The target is the P/Homo B domain-containing protein of Shewanella colwelliana.

Target sequence: MCNLTDIVWHDLPLDGISIKTDSLDLMISPYNESTKQYDELIFKLYSFASMALSLDAQLDISNLKDMEISSFEYSQNKNTLSGTIGILPGNAGFWSVSFKDAQWSIHAST

Starting antibody Fv, numbered sequentially along each chain: VH: DVQLQESGPSLVKPSQTLSLTCSVTGDSVKAHNWSWIRKFPGNRLEYMGYVNYRGRAYYNPSLKSRISITRDTSKNQYYLDLNSVTTEDTATYYCANRALAYWGQGTLVTVSA VL: DIVLTQSPATLSVTPGNSVSLSCRASQSIYNLLHWYQQKSHESPRLLIKYASKSASGIPSRFRGRGRGTRFRLSINSVETEDFGMYFCQQSKQKIKTFGGGTKLEIK

Here is the predicted structure of the unmutated complex.
């Protein structure tokens, strides 16, 4: 099981975002020093009390390129997680994800 | 433990290409995204661009047609090429990681005839 | 794109006194503002990340605050080793920008 503190969140490659009913999946690729390879992990946030996504006023999918997480500030309260994720989605733009009291998991993508 | 070291010429003639190397020790070049920054006379800093973990580079628009940043993971190095230099490119050039927490010592490059 | 304006350009202080340096952003950068110190003949040194978090090994006399467009770096009881240049830097964009710097010098 991967802990939040095991990941360097700034400048972290972000391969995709999946928005679903009551969940948000972030596909991340942190470098693993032990294996000398990039892991392929899914950071899932679910069962949250609230979540707000702030995107560009007009989303142009053709401008998405090599997305990265720029920052992740968070706090844990026992089994829940609250925080704000900053994302650089392409050549321009900035997205944020703010959430409160979420369940979370990080696991390998199949 | 991470150390970055710039190397290359200290003098380049106008219209030539400035080529610099950053040697990385204590970490793998594949582990981070890597930047070039320069400091002009008068203490103005300019972020030139970076190369990401997939080997793709992103450049300051002011330099886009002249700049190339590449890497060689087998040598654990990354590179700056700046074409068609002028005296206005005289600066101290730094390599650094993307987060700008680890910096090289800097190398002064003078562009003069 | 994002312009960072630092003031004052030069700040003269007697060691032992406290100072505050300003950085303003041309648009909101949330807390994505970082502070660097650069002494003569040295590389920039990260002092404060994300507006208010001390970098590793930074003395507690350095404190940052701010959010949005207005940021400050405070140095309590300035020591002789603190003289040099101070830069702010934003990370809201892939291509980062720096402020013009504040020179901290002995009065």
């Amino acid at each position: 099981m991967c802990n939040l503190t095991d990941i360097v969140w700034h400048d972290l490659p972000l391969d995709g975002i999946s928005i679903k009913t009551d969940s948000l999946d972030l596909m991340i690729s942190p470098y693993n020093e032990s294996t000398k390879q990039y892991d392929e992990l899914i950071f899932k946030l679910y069962s949250f009390a609230s979540m707000a996504l702030s995107l560009d006023a007009q989303l142009d999918i053709s401008n998405l390129k090599d997305m990265e997480i720029s920052s992740f500030e968070y706090s844990q309260n026992k089994n829940t997680l609250s925080g704000t994720i900053g994302i650089l989605p392409g050549n321009a733009g900035f997205w944020s994800v703010s959430f409160k009291d979420a369940q979370w998991s990080i696991h390998a993508s199949t | 433990d991470v150390q970055l070291q710039e190397s290359g010429p200290s003098l380049v003639k106008p219209s030539q290409t400035l080529s610099l190397t950053c040697s990385v020790t204590g970490d793998s070049v594949k582990a981070h995204n890597w930047s070039w920054i320069r400091k002009f006379p008068g203490n103005r800093l300019e972020y030139m661009g970076y190369v990401n973990y997939r080997g793709r580079a992103y450049y300051n628009p002011s330099l886009k047609s002249r700049i190339s940043i590449t890497r060689d993971t087998s040598k654990n190095q990354y590179y700056l090429d700046l074409n068609s230099v002028t005296t206005e490119d005289t600066a101290t050039y730094y390599c650094a990681n993307r987060a700008l927490a680890y910096w090289g010592q800097g190398t002064l490059v003078t562009v003069s005839a | 794109d994002i312009v960072l304006t630092q003031s004052p350009a030069t700040l003269s202080v007697t060691p032992g006194n406290s100072v505050s340096l300003s950085c303003r952003a041309s648009q909101s950068i949330y807390n994505l503002l970082h502070w660097y110190q650069q002494k003569s003949h040295e590389s920039p040194r990260l002092l404060i990340k994300y507006a208010s978090k001390s970098a590793s090994g930074i003395p507690s006399r350095f404190r940052g605050r701010g959010r949005g467009t207005r940021f400050r770096l405070s140095i309590n009881s300035v020591e002789t080793e603190d003289f040099g240049m101070y830069f702010c830097q934003q990370s809201k964009q892939k291509i980062k920008t720096f402020g013009g710097g504040t020179k901290l010098e002995i009065k």

Every structure and change in binding described here is predicted by a model, not measured.

The first design combines heavy-chain S28Y and Y50W with light-chain Y50H and K92R. In the starting antibody, our initial reference, these positions touch target Y31, E68, S70/S71 and F94, respectively. Predicted affinity decreases sharply. The model cannot place the antibody reliably, so no single replacement can be blamed.

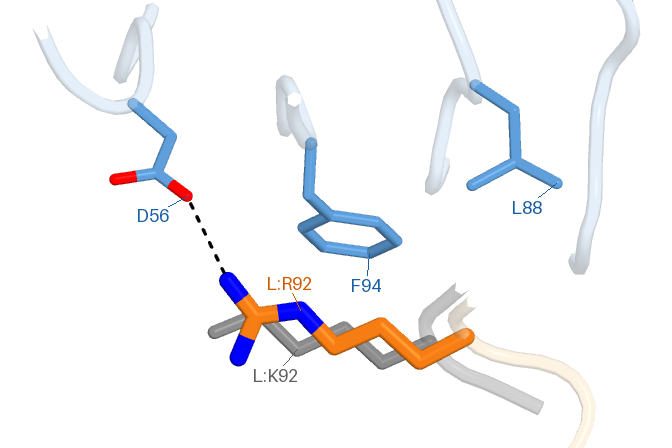
Light-chain K92R is shown with the old side chain gray, the new one orange, and target D56, L88 and F94 blue. Only one of the repeated predictions is pictured each time, with dashes for its possible hydrogen bonds; the text follows the consensus of the predictions, so the two can differ.

The next design pairs heavy-chain R98E with light-chain L32K. The arginine rests against target D11 and forms a salt bridge with E68, while the leucine contacts target F94. There is a large decrease in predicted affinity, and no dependable pose emerges. Placing glutamate beside two acidic residues plausibly causes repulsion, though the lysine may also contribute.

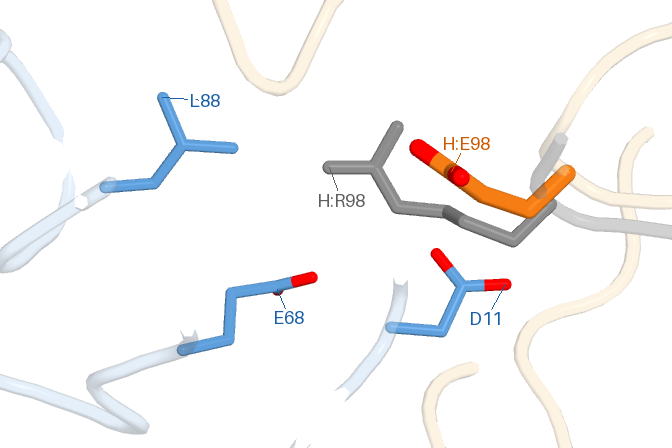
Heavy-chain R98E appears with target D11, E68 and L88.

Heavy-chain D27Y, A31G, N33S and R56L come together. D27 lies near the like-charged target E33, A31 touches target Y31, N33 hydrogen-bonds to the target D11 backbone, and R56 forms a salt bridge with target D66. Predicted affinity decreases. The serine still bonds to D11, but the other new residues only graze the target. Lost packing and the missing salt bridge may outweigh any relief from repulsion.

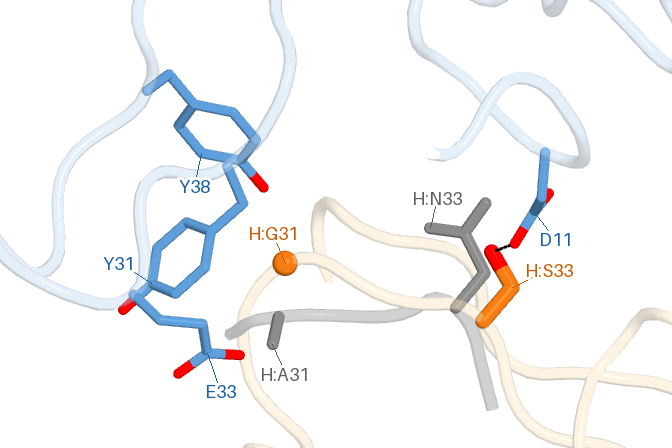
Heavy-chain A31G and N33S appear with target D11, Y31, E33 and Y38.

Heavy-chain S28D replaces a CDR-H1 serine that sits against target Y31. Predicted affinity increases, and this design becomes the reference. The aspartate only brushes target Y31 and K36. Elsewhere, light-chain R67 gains a salt bridge to target E73, while heavy-chain K30 and A99 lose contacts. Attraction to target K36 may help, but the contacts do not clearly explain the gain.

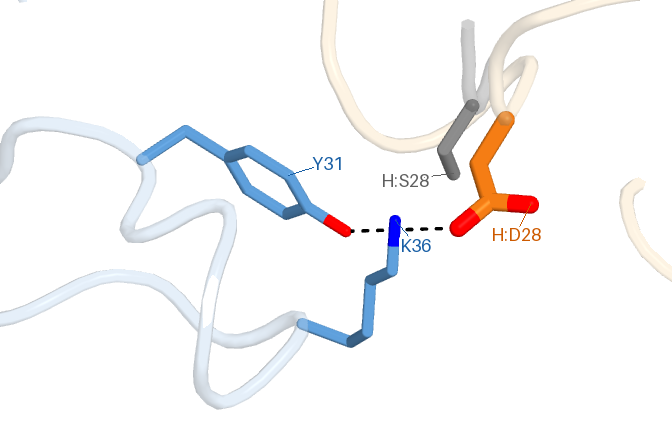
Heavy-chain S28D is drawn with target Y31 and K36.

Light-chain K92Y changes a CDR-L3 lysine lying against target F94. The result is a decrease in predicted affinity. Tyrosine keeps that contact, and heavy-chain R54 gains a salt bridge to target D66. Losing a positive charge near an acidic target could matter, although no lost contact accounts for the result.

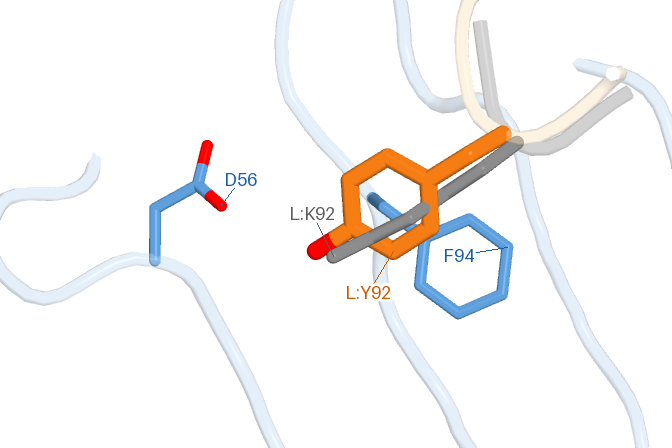
Light-chain K92Y is drawn with target D56 and F94.

Heavy-chain R98F replaces the CDR-H3 arginine, which in this reference forms salt bridges with target D11 and E68. Predicted affinity decreases. The phenylalanine settles against target L88 instead, suggesting that hydrophobic contact cannot make up for the lost charge pairing.

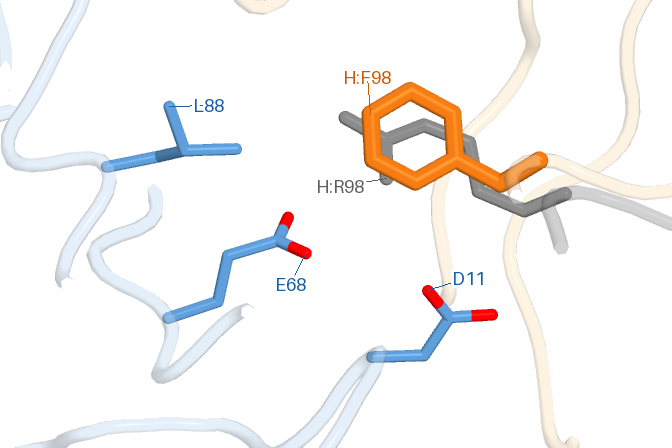
Target D11, E68 and L88 accompany heavy-chain R98F.

Another design combines heavy-chain R98Q, at the same acidic site, with light-chain Y50H, where tyrosine bonds to the target S70 backbone and touches S71. Again, predicted affinity decreases. Glutamine touches target D11 and hydrogen-bonds to E68, while histidine contacts target E73. A neutral hydrogen bond is probably a poor substitute for arginine's salt bridges, but the histidine may share the cost.

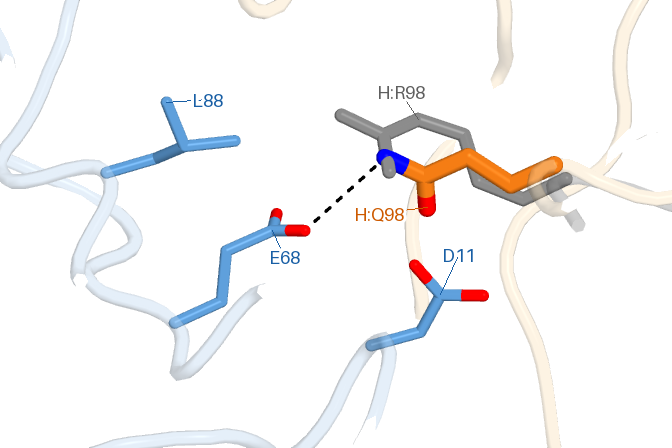
Target D11, E68 and L88 accompany heavy-chain R98Q.

Heavy-chain Y53I is paired with light-chain L32F. The tyrosine lies against target P13 and Y38, and the leucine against target F94. Predicted affinity decreases steeply. Both new residues keep those partners, and phenylalanine also reaches target S71, although light-chain R67 loses its salt bridge. The contacts explain little here, and a poorer fit at either site is possible.

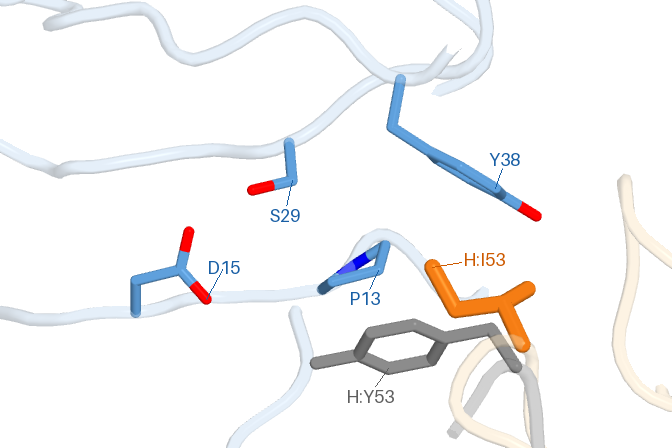
Heavy-chain Y53I appears with target P13, D15, S29 and Y38.

Next come heavy-chain K30Y and light-chain K94H. K30 bonds through its backbone to target Y38. K94 bonds to the backbones of target K65, D66 and G90 and rests on L88 and G90. Predicted affinity is essentially unchanged, so the reference stays. Tyrosine adds packing against target Y31 and Y38, while histidine loses the bonds to target K65 and D66. A gain and a loss may cancel.

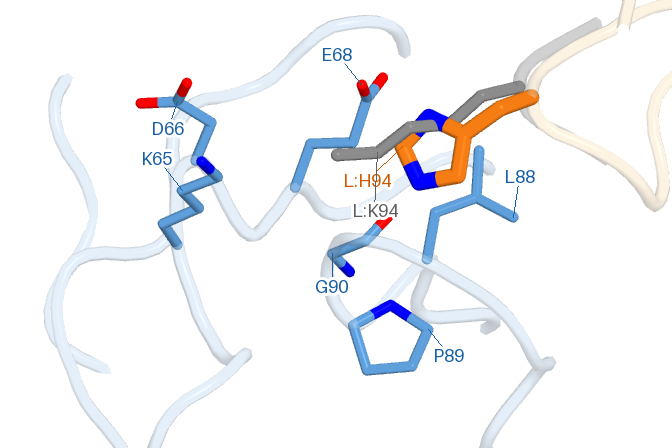
Light-chain K94H appears with target K65, D66, E68, L88, P89 and G90.

Heavy-chain R56N joins light-chain L32E. The arginine touches target K65 and pairs with D66, and the leucine contacts target F94. Predicted affinity increases, and both replacements enter the reference. Asparagine hydrogen-bonds to target D66, which also gains a salt bridge from heavy-chain R54. Glutamate keeps the F94 contact and adds hydrogen bonds to target S70 and S71. Both seem suited to these polar surroundings, though their contributions cannot be separated.

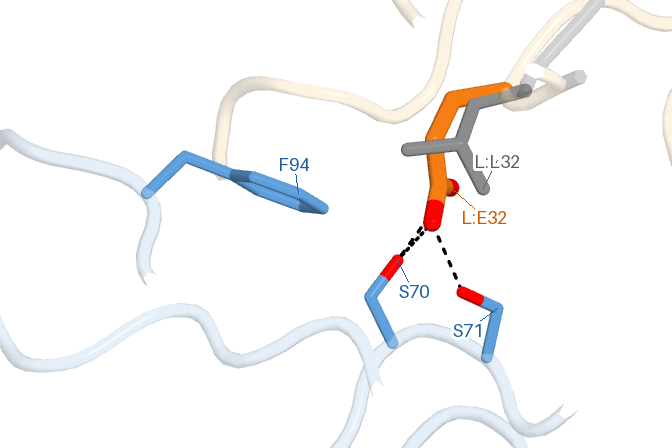
Light-chain L32E is drawn with target S70, S71 and F94.

The following design carries heavy-chain D27T, Y53A, R54Y and Y58S. On the target, the aspartate sits near E33, the first tyrosine covers P13 and Y38, the arginine pairs with D15 and D66, and the second tyrosine engages K65 and D66. Predicted affinity decreases. Heavy-chain A53 retains only target Y38, and heavy-chain S58 has no lasting partner. The new tyrosine touches target P13 and hydrogen-bonds to D15. Reduced aromatic packing and lost salt bridges are likely costs.

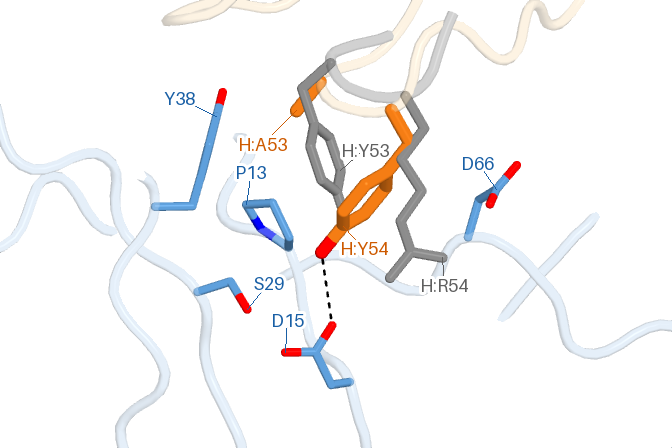
Heavy-chain R54Y and Y53A appear with target P13, D15, S29, Y38 and D66.

Heavy-chain N56K replaces the asparagine bonded to target D66. This brings a decrease in predicted affinity. Lysine forms a salt bridge with D66 but approaches the positive target K65, and heavy-chain N52 loses its own bond to D66. A short, neutral side chain appears to suit these adjacent opposite charges better.

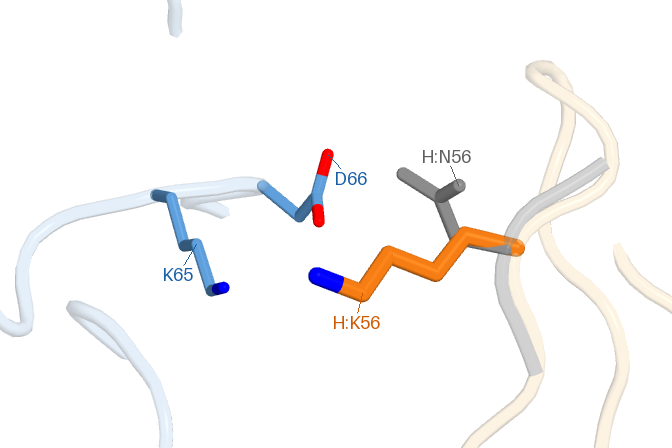
Target K65 and D66 accompany heavy-chain N56K.

Heavy-chain N52Q is combined with light-chain E32Y. The asparagine bonds to target D66, while the glutamate bonds to target S70 and S71 and touches F94. Predicted affinity decreases greatly. Glutamine touches D66 without a hydrogen bond, tyrosine keeps S71 and F94 but loses S70, and salt bridges disappear elsewhere. The larger side chains may disturb closely spaced polar contacts.

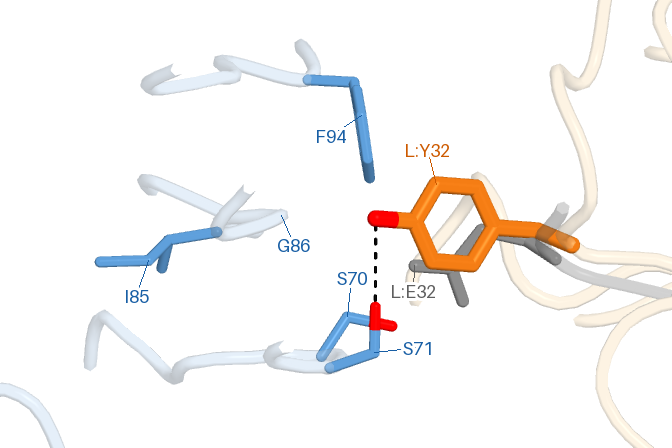
Light-chain E32Y appears with target S70, S71, I85, G86 and F94.

Heavy-chain K30F and A99N arrive with light-chain Y50N and K92Y. In that order, the old residues contact target Y31, K36 and Y38; skim H10 and D11; engage S70 and S71; and lean on F94. Predicted affinity increases, making this design the reference. Phenylalanine lies against target Y31 and Y38, and heavy-chain N99 hydrogen-bonds to target H10 and, through its backbone, D11. Light-chain N50 makes little contact, and Y92 stays against target F94. The heavy-chain replacements offer a plausible explanation, since K92Y alone lowered predicted affinity earlier, but neither is tested separately.

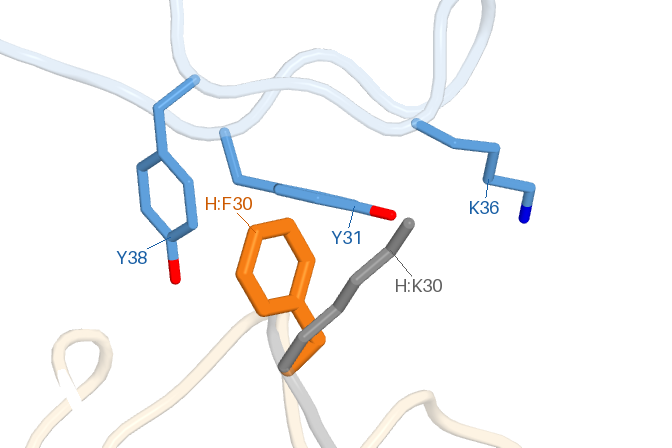
Heavy-chain K30F is drawn with target Y31, K36 and Y38.

Light-chain E32D shortens the side chain that reaches target S70, S71 and F94. Predicted affinity decreases. Aspartate keeps the F94 contact but bonds to neither serine. Because the charge is unchanged, reach is the likely difference.

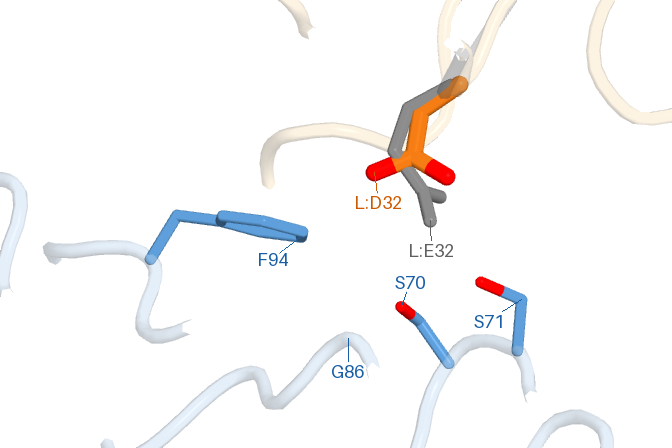
Light-chain E32D is drawn with target S70, S71, G86 and F94.

The best design overall carries heavy-chain S28D, K30F, R56N and A99N with light-chain L32E, Y50N and K92Y. Its interface is modelled with confidence, and its predicted affinity is far above that of the starting antibody.

Final sequence: VH: DVQLQESGPSLVKPSQTLSLTCSVTGDDVFAHNWSWIRKFPGNRLEYMGYVNYRGNAYYNPSLKSRISITRDTSKNQYYLDLNSVTTEDTATYYCANRNLAYWGQGTLVTVSA VL: DIVLTQSPATLSVTPGNSVSLSCRASQSIYNELHWYQQKSHESPRLLIKNASKSASGIPSRFRGRGRGTRFRLSINSVETEDFGMYFCQQSYQKIKTFGGGTKLEIK

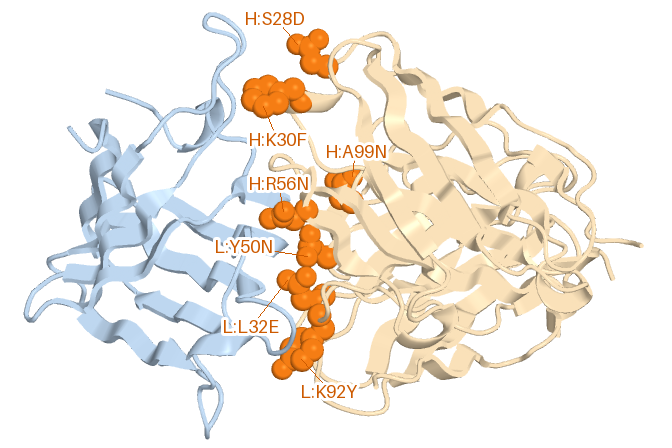
The final complex shows the target in pale blue, the antibody in pale orange, and side chains that differ from the start as orange spheres.

Against this target, the predictions favor a binder that matches charge locally. Heavy-chain R98 pairs with target E68 and heavy-chain R54 with target D15, while heavy-chain D28 forms a salt bridge with target K36 in the final model. Beside target K65 and D66, a neutral asparagine is preferred at heavy-chain 56, alongside heavy-chain N52 and Y58. Light-chain 32 does best with glutamate, long enough to reach target S70 and S71.

With less certainty, because the evidence comes from combined replacements, the predictions favor aromatic residues at heavy-chain 30 and 53 against target Y31, Y38 and P13, a hydrogen-bonding residue at heavy-chain 99 for target H10, and light-chain K94 for its bonds to the target backbone. They argue against removing the positive charge at heavy-chain 98, placing one at heavy-chain 56, trimming the tyrosines at heavy-chain 53 and 58, or putting a shorter acid or an aromatic ring at light-chain 32.